Interviewer: The target is phosphoglycerate mutase from the Bacteroidota/Chlorobiota group: MLTTDPTPPEATVLYFVRHGETEYNRKGIVQGSGIDSVLNETGRSQAQRLGRRFAAESIDVVYSSTLVRAKQTADIVTKHLESVERCQLDDLREMSWGVLEGEPPSDTRDSSLEEIKTFWSNGKYGHAVDGGESILDVRERAVRAAQHIVEVEGGRNILAVTHGRFLRVLLASICEDYDLSHMSTLGHSNTCVNRVVYRDGVFRADLLNCTSHLATAA

The starting minibinder is: GPNYRVVLVEQPLRHEAEDGRVYELSYPVAVPLDPDSDDEDQEAEVRSANLDLMNDALNGVRDLALRHGLSKSDDIAMAEELQRQFGVDEF

Backbone model:
Amino acid sequence: MLTTDPTPPEATVLYFVRHGETEYNRKGIVQGSGIDSVLNETGRSQAQRLGRRFAAESIDVVYSSTLVRAKQTADIVTKHLESVERCQLDDLREMSWGVLEGEPPSDTRDSSLEEIKTFWSNGKYGHAVDGGESILDVRERAVRAAQHIVEVEGGRNILAVTHGRFLRVLLASICEDYDLSHMSTLGHSNTCVNRVVYRDGVFRADLLNCTSHLATAA
Amino acid sequence: GPNYRVVLVEQPLRHEAEDGRVYELSYPVAVPLDPDSDDEDQEAEVRSANLDLMNDALNGVRDLALRHGLSKSDDIAMAEELQRQFGVDEF
Repeated sequence: MLTTDPTPPEATVLYFVRHGETEYNRKGIVQGSGIDSVLNETGRSQAQRLGRRFAAESIDVVYSSTLVRAKQTADIVTKHLESVERCQLDDLREMSWGVLEGEPPSDTRDSSLEEIKTFWSNGKYGHAVDGGESILDVRERAVRAAQHIVEVEGGRNILAVTHGRFLRVLLASICEDYDLSHMSTLGHSNTCVNRVVYRDGVFRADLLNCTSHLATAA
Repeated sequence: GPNYRVVLVEQPLRHEAEDGRVYELSYPVAVPLDPDSDDEDQEAEVRSANLDLMNDALNGVRDLALRHGLSKSDDIAMAEELQRQFGVDEF
């Protein structure tokens, strides 16, 4: 750092978005990182609307998770943008849900999900479903991904397509005035937009769970 | 047309905040058009609509908490109760 009073660096703007709907979302089946599902017709439509929304923005690079539903969403959005770079980061993938992946709604499945969420509500973030990741495991790679992006893309406008649980862990972990207890307050609609501004080492969210691009025109 | 209707929940979310005030939030929910049917497509449509409505209602809780300066504890409690009423969303 220079000893003079330099011009403040430009902010880095990150739009974290969730992938479009899959048939597993519609049917209430847990996907995690082990089920590499595709967008359904609704999900493709959501991604088209998301792309039209971002056509008015100055996006420099589009990142996605390595899972197909995120890649498809990002690829659809990218077709609406001019001269953007395209990257993938495995660290942006959904939380692994282990033995619950592929489980349709049932009393047994729902009890297992409620049990793990009760541990988290009591601050036990290291608890994980058998074969899956804990919230702390996801936080480690979420923080790593966010730091990597701002280090490489400093001063640029980034769109990053990721997943529902990952997004909540990420935002609660990196954003000023948030912590992991806030995960439960964070909406995560398919194709929701969360705008995060990084400046002087601090991430601040100024838009959360925005789905205005999905609203029916008047 | 969709196999569901959107109605306001019969019992609004009700929360007694740490300061002793009681806050209420009404929110829409999806209900099946044919409640006696076990049609898998109707069930999926209702679930999908309710996931969207739950996420919108979470925005409502956040907005209410901000408007009234509620504690983190109150915000979390309301959000968790709302999600419990809608069910788990980890799909």

All structures and binding effects discussed here are computed predictions, not experimental measurements.

What happens when the binder takes D56T and L58F together?

Designer: It is less likely to bind, by the model. On helix 1, position 56 loses a faint contact with target T211, while F58 only grazes target S184 and G187. Binder N55 also loses its side-chain contacts with target H188. The bulky ring may disturb that neighborhood, but the swaps cannot be judged separately. The start remains the template, the design that further swaps build on.

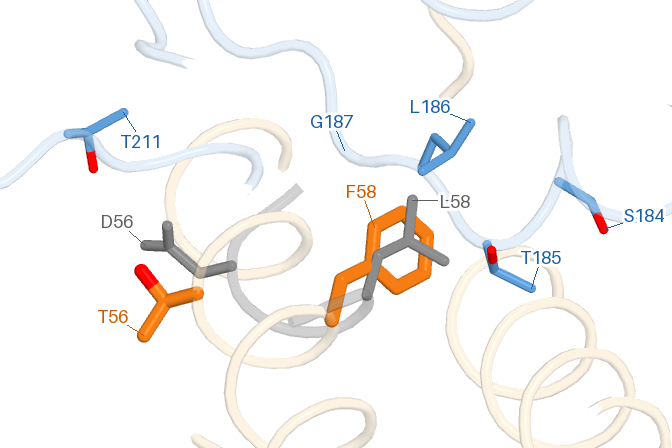
D56T and L58F, with old side chains gray, new ones orange, and target S184 to G187 and T211 blue. These views use one predicted model apiece and draw its polar contacts as dashes; the description keeps to bonds found in a majority of the models.

Interviewer: What about E90D, in the binder's tail loop?

Designer: The model makes binding more likely. E90 lies against target W97 and L113 and forms salt bridges with K117, R165 and R168. The shorter D90 instead pairs with target R18 and hydrogen-bonds to N25, while binder D89 takes over target K117 and binder F91 meets target W97. Keeping the charge on a shorter arm seems to let the tail settle differently. E90D enters the template.

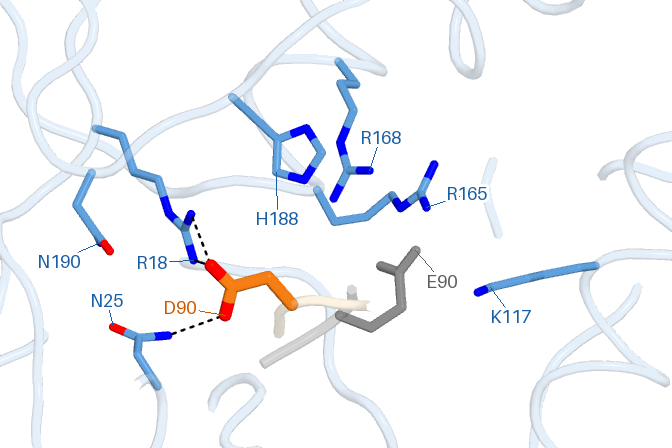
E90D with target R18, N25, K117, R165 and R168.

Interviewer: How does N55D on helix 1 fare?

Designer: Binding is predicted to be less likely, so N55 stays. Aspartate keeps the hydrogen bond to the backbone of target H188 and adds bonds to S189, but its own backbone no longer bonds to target N209. The new bonds may not repay the cost of holding a charge against this loop.

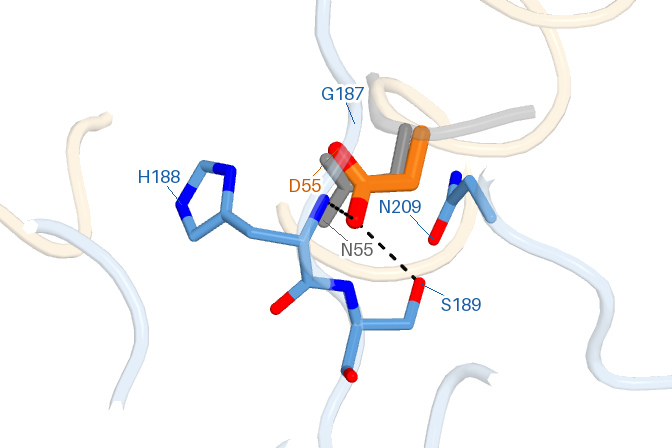
N55D beside target G187, H188, S189 and N209.

Interviewer: And D41S, earlier in that helix?

Designer: The model sees about the same chance of binding, and the template is unchanged. D41 only brushes target R26, and serine finds no lasting partner. Binder A44 also slips off that arginine, apparently at little cost.

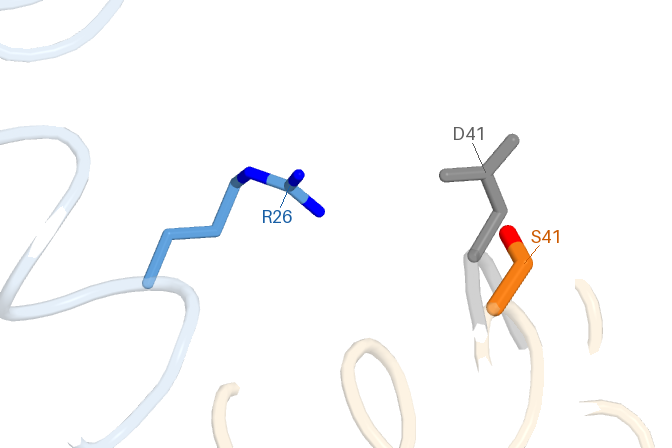
D41S with target R26.

Interviewer: What do E80R and Q83E do on helix 2?

Designer: Together they leave the design less likely to bind, by the model, and neither is kept. Both original residues hydrogen-bond to target S184, Q83 through the serine's backbone. Afterward, R80 rests on target S121 and E83 forms a salt bridge with target R168. Leaving S184 may cost more than the bridge returns, though either swap could be responsible.

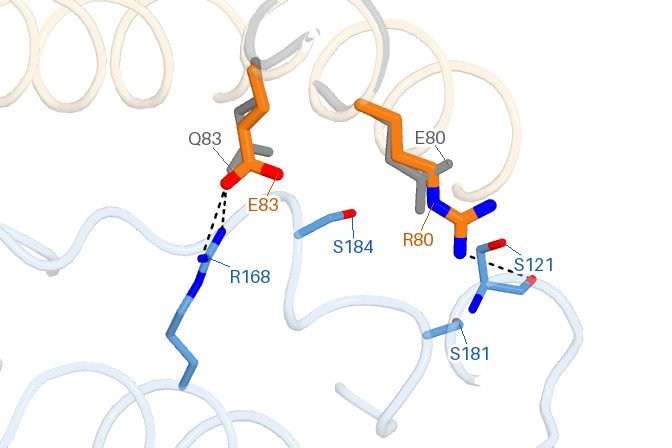
E80R and Q83E with target S121, R168, S181 and S184.

Interviewer: What about I76L on the same helix?

Designer: That lowers the predicted likelihood of binding, so I76 remains. Isoleucine sits against target S181, whereas leucine shifts to T185, and binder E80 stops packing against target S184. The two side chains are equally large but branch at different carbons, which suggests that shape matters here.

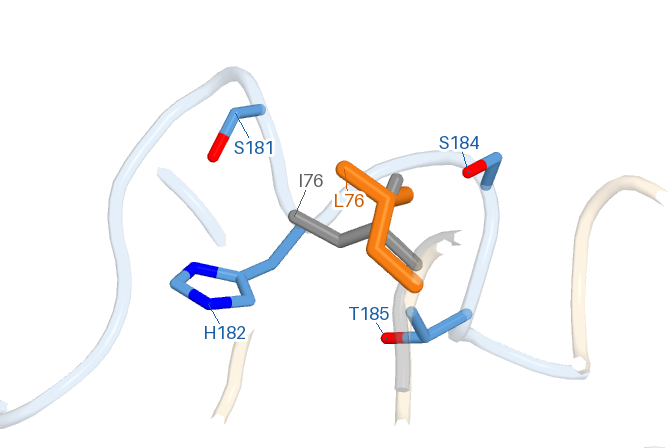
I76L among target S181, H182, S184 and T185.

Interviewer: And its neighbor, with D75H?

Designer: This design is more likely to bind, by the model. Aspartate hardly reaches target T185, while histidine rests against it, and binder L58 gains contact with target G187. A largely neutral ring plausibly covers threonine better than a carboxylate that prefers water. D75H joins E90D in the template.

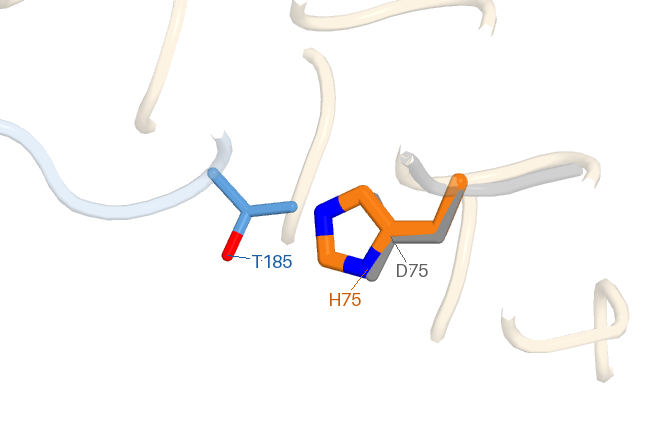
D75H beside target T185.

Interviewer: What does K72T, also on helix 2, change?

Designer: Binding is about as likely as before in the model, so the template keeps K72. Lysine forms a salt bridge with target D179, hydrogen-bonds to S181 and leans on H182. Threonine retains only the H182 contact. Those polar links seem to add little, perhaps because water competes for them.

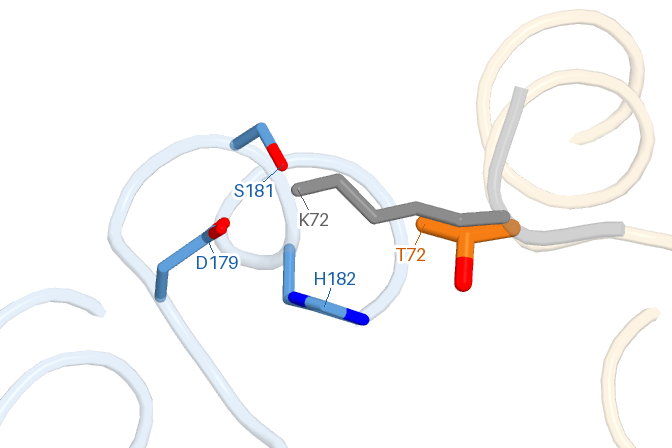
K72T with target D179, S181 and H182.

Interviewer: How about L51R on helix 1?

Designer: The predicted chance of binding hardly moves, and the swap is not carried forward. Leucine skims target N25, while arginine lies against it and bonds to its backbone. Elsewhere, binder S48 loses its hydrogen bond to target E21, and binder D89 comes near the like-charged target D110. Gains and losses may cancel.

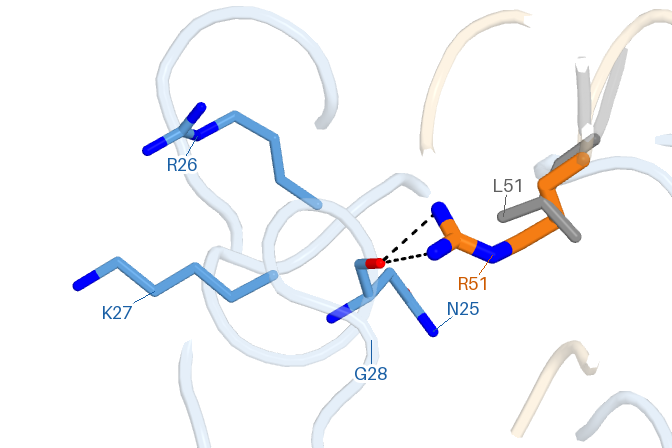
L51R near target N25, R26, K27 and G28.

Interviewer: What comes of L58D, further along that helix?

Designer: The design is far less likely to bind, by the model. Leucine covers target G187, but aspartate makes no stable contact, and binder N55 loses its hold on target H188. Glycine leaves the backbone open for a nonpolar side chain to lie on, and a charge there probably unsettles the adjoining contacts too. L58 stays.

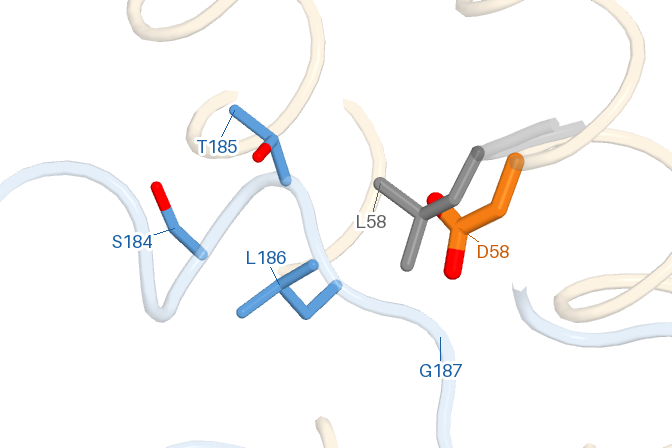
L58D with target S184, T185, L186 and G187.

Interviewer: And N55D, now that the template carries H75?

Designer: Again the model finds binding less likely, and N55 is retained. Here asparagine bonds to both the backbone and the side chain of target H188. Aspartate keeps the backbone bond and gains bonds to target S189, but loses the histidine side chain and target N209. Binder L58 and N59 also lose contacts. Seen on both templates, the result suggests a preference for the neutral amide, which can donate hydrogen bonds as well as accept them.

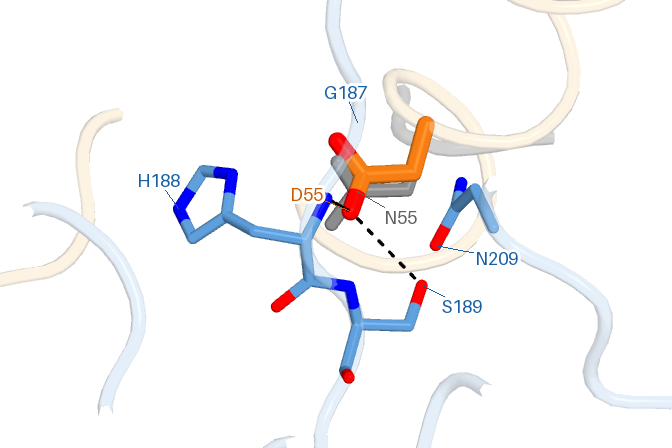
N55D with target G187, H188, S189 and N209.

Interviewer: What about a trial pairing E45D on helix 1 with K72A on helix 2?

Designer: The pair makes binding more likely, by the model, and both enter the template. E45 scarcely meets target R26, whereas D45 forms a salt bridge with it. A72 gives up lysine's links to target D179 and S181 and only grazes H182, while binder I76 gains contact with target T185. K72T already suggests that the lysine is dispensable, but no trial isolates either of these swaps, so the credit belongs to the pair.

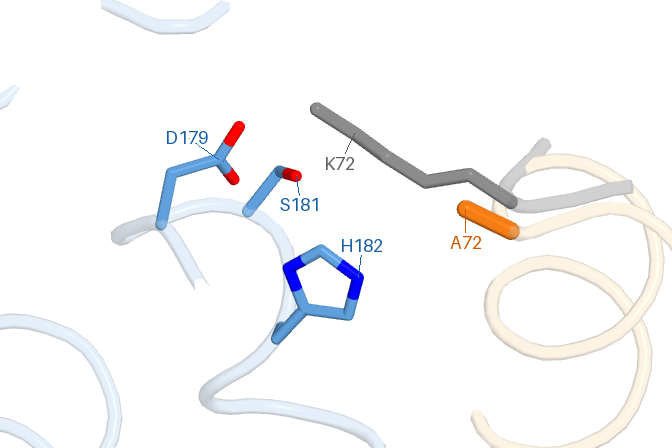
K72A with target D179, S181 and H182.

Interviewer: How does N59T on helix 1 turn out?

Designer: It is less likely to bind, according to the model, and is set aside. N59 lies against target N209 and hydrogen-bonds to both its backbone and its side chain. Threonine barely reaches it, and binder R62 loses its bond to the backbone of target L208. The branched side chain is probably too short for the job.

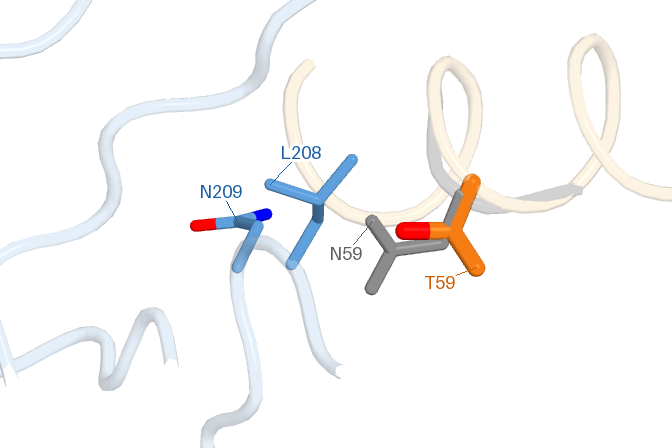
N59T beside target L208 and N209.

Interviewer: And N59Q at the same position?

Designer: The computed likelihood of binding falls here too, so N59 stays. Glutamine keeps the amide but makes only glancing contact with target L208 and N209, and binder N55 loses bonds to target H188 and N209. With threonine's result, this suggests that the site needs an amide at asparagine's particular reach.

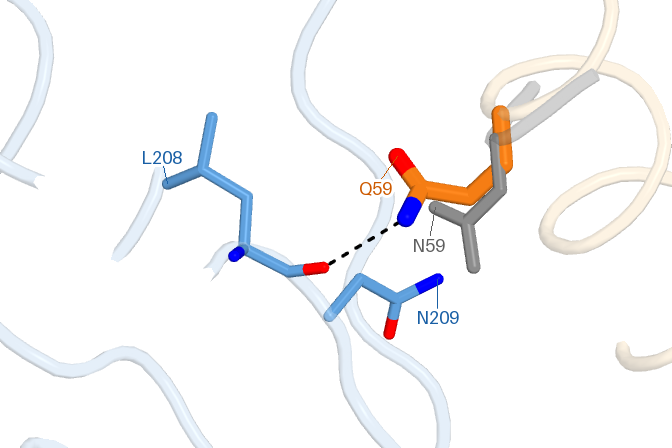
N59Q beside target L208 and N209.

Interviewer: What does F91D do at the tip of the tail?

Designer: Binding becomes far less likely in the model. F91 nestles among target G28, V30, W97, R109 and L113, with its backbone bonded to R165 and R168. Aspartate moves to other partners, forming salt bridges with target R18 and R69 and hydrogen bonds with H19, N25 and Q31, close to the like-charged E94. These polar contacts apparently cannot replace the ring's packing, and both binder helices lose contacts as well. The template keeps F91.

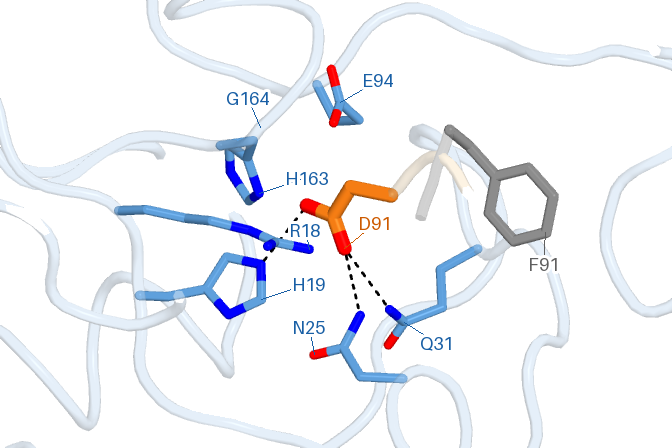
F91D, with the old binder laid onto the new pose, among target R18, H19, N25, Q31 and E94.

Interviewer: And D90M, next to it?

Designer: The model rates it less likely to bind, so D90 remains. Methionine settles against target H188 and gives up the salt bridge to R18 and the hydrogen bond to N25. Since glutamate also ranks below aspartate here, both charge and short reach seem to matter.

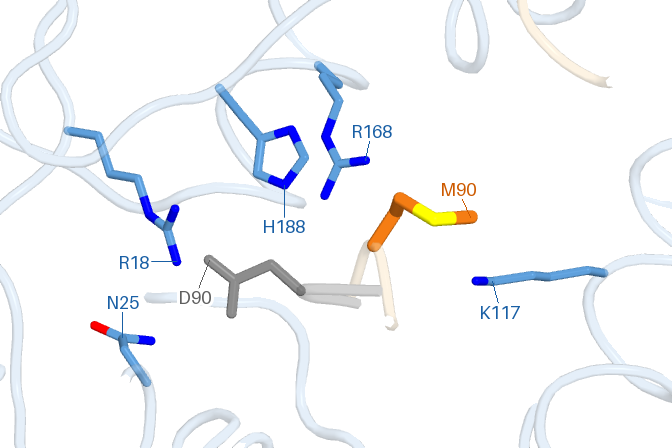
D90M with target R18, N25, K117, R168 and H188.

Interviewer: Which design comes out best overall?

Designer: The template carrying E45D, K72A, D75H and E90D. By the model it is far more likely to bind than the start, and its interface is predicted with confidence.

Its sequence is: GPNYRVVLVEQPLRHEAEDGRVYELSYPVAVPLDPDSDDEDQEADVRSANLDLMNDALNGVRDLALRHGLSASDHIAMAEELQRQFGVDDF

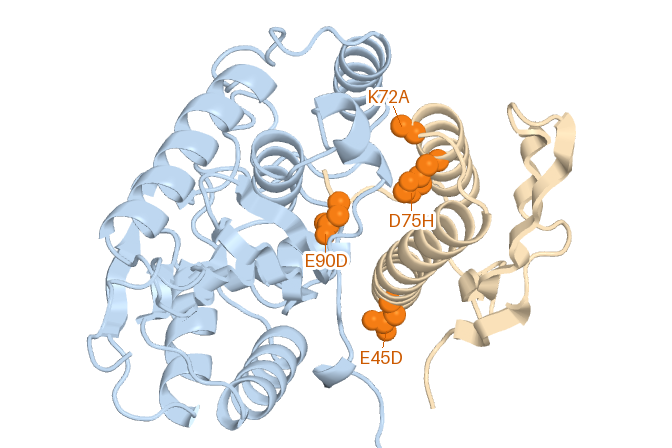
The final complex, with the target pale blue, the binder pale orange, and side chains that differ from the start as orange spheres.

Interviewer: So what does this target want from a binder?

Designer: In the tail, the predictions favor a short acid at 90 for target R18 and N25, and phenylalanine at 91 for the patch around target V30, W97 and L113. On helix 1, they favor asparagines at 55 and 59 for target H188 and N209, with leucine at 58 over target G187.

On helix 2, they favor histidine at 75 and isoleucine at 76 against target T185 and S181, and keeping E80 and Q83 beside target S184. Aspartate at 45, facing target R26, is favored together with alanine at 72. Binder positions 41, 51 and 72 tolerate the swaps tried.

Above all, the predictions argue against putting aspartate in place of the nonpolar side chains at 58 and 91. They also disfavor an acid at 55, a change of reach at 59 or 90, and leucine at 76. An added salt bridge or hydrogen bond does not by itself improve predicted binding, so weigh it against the contacts it displaces.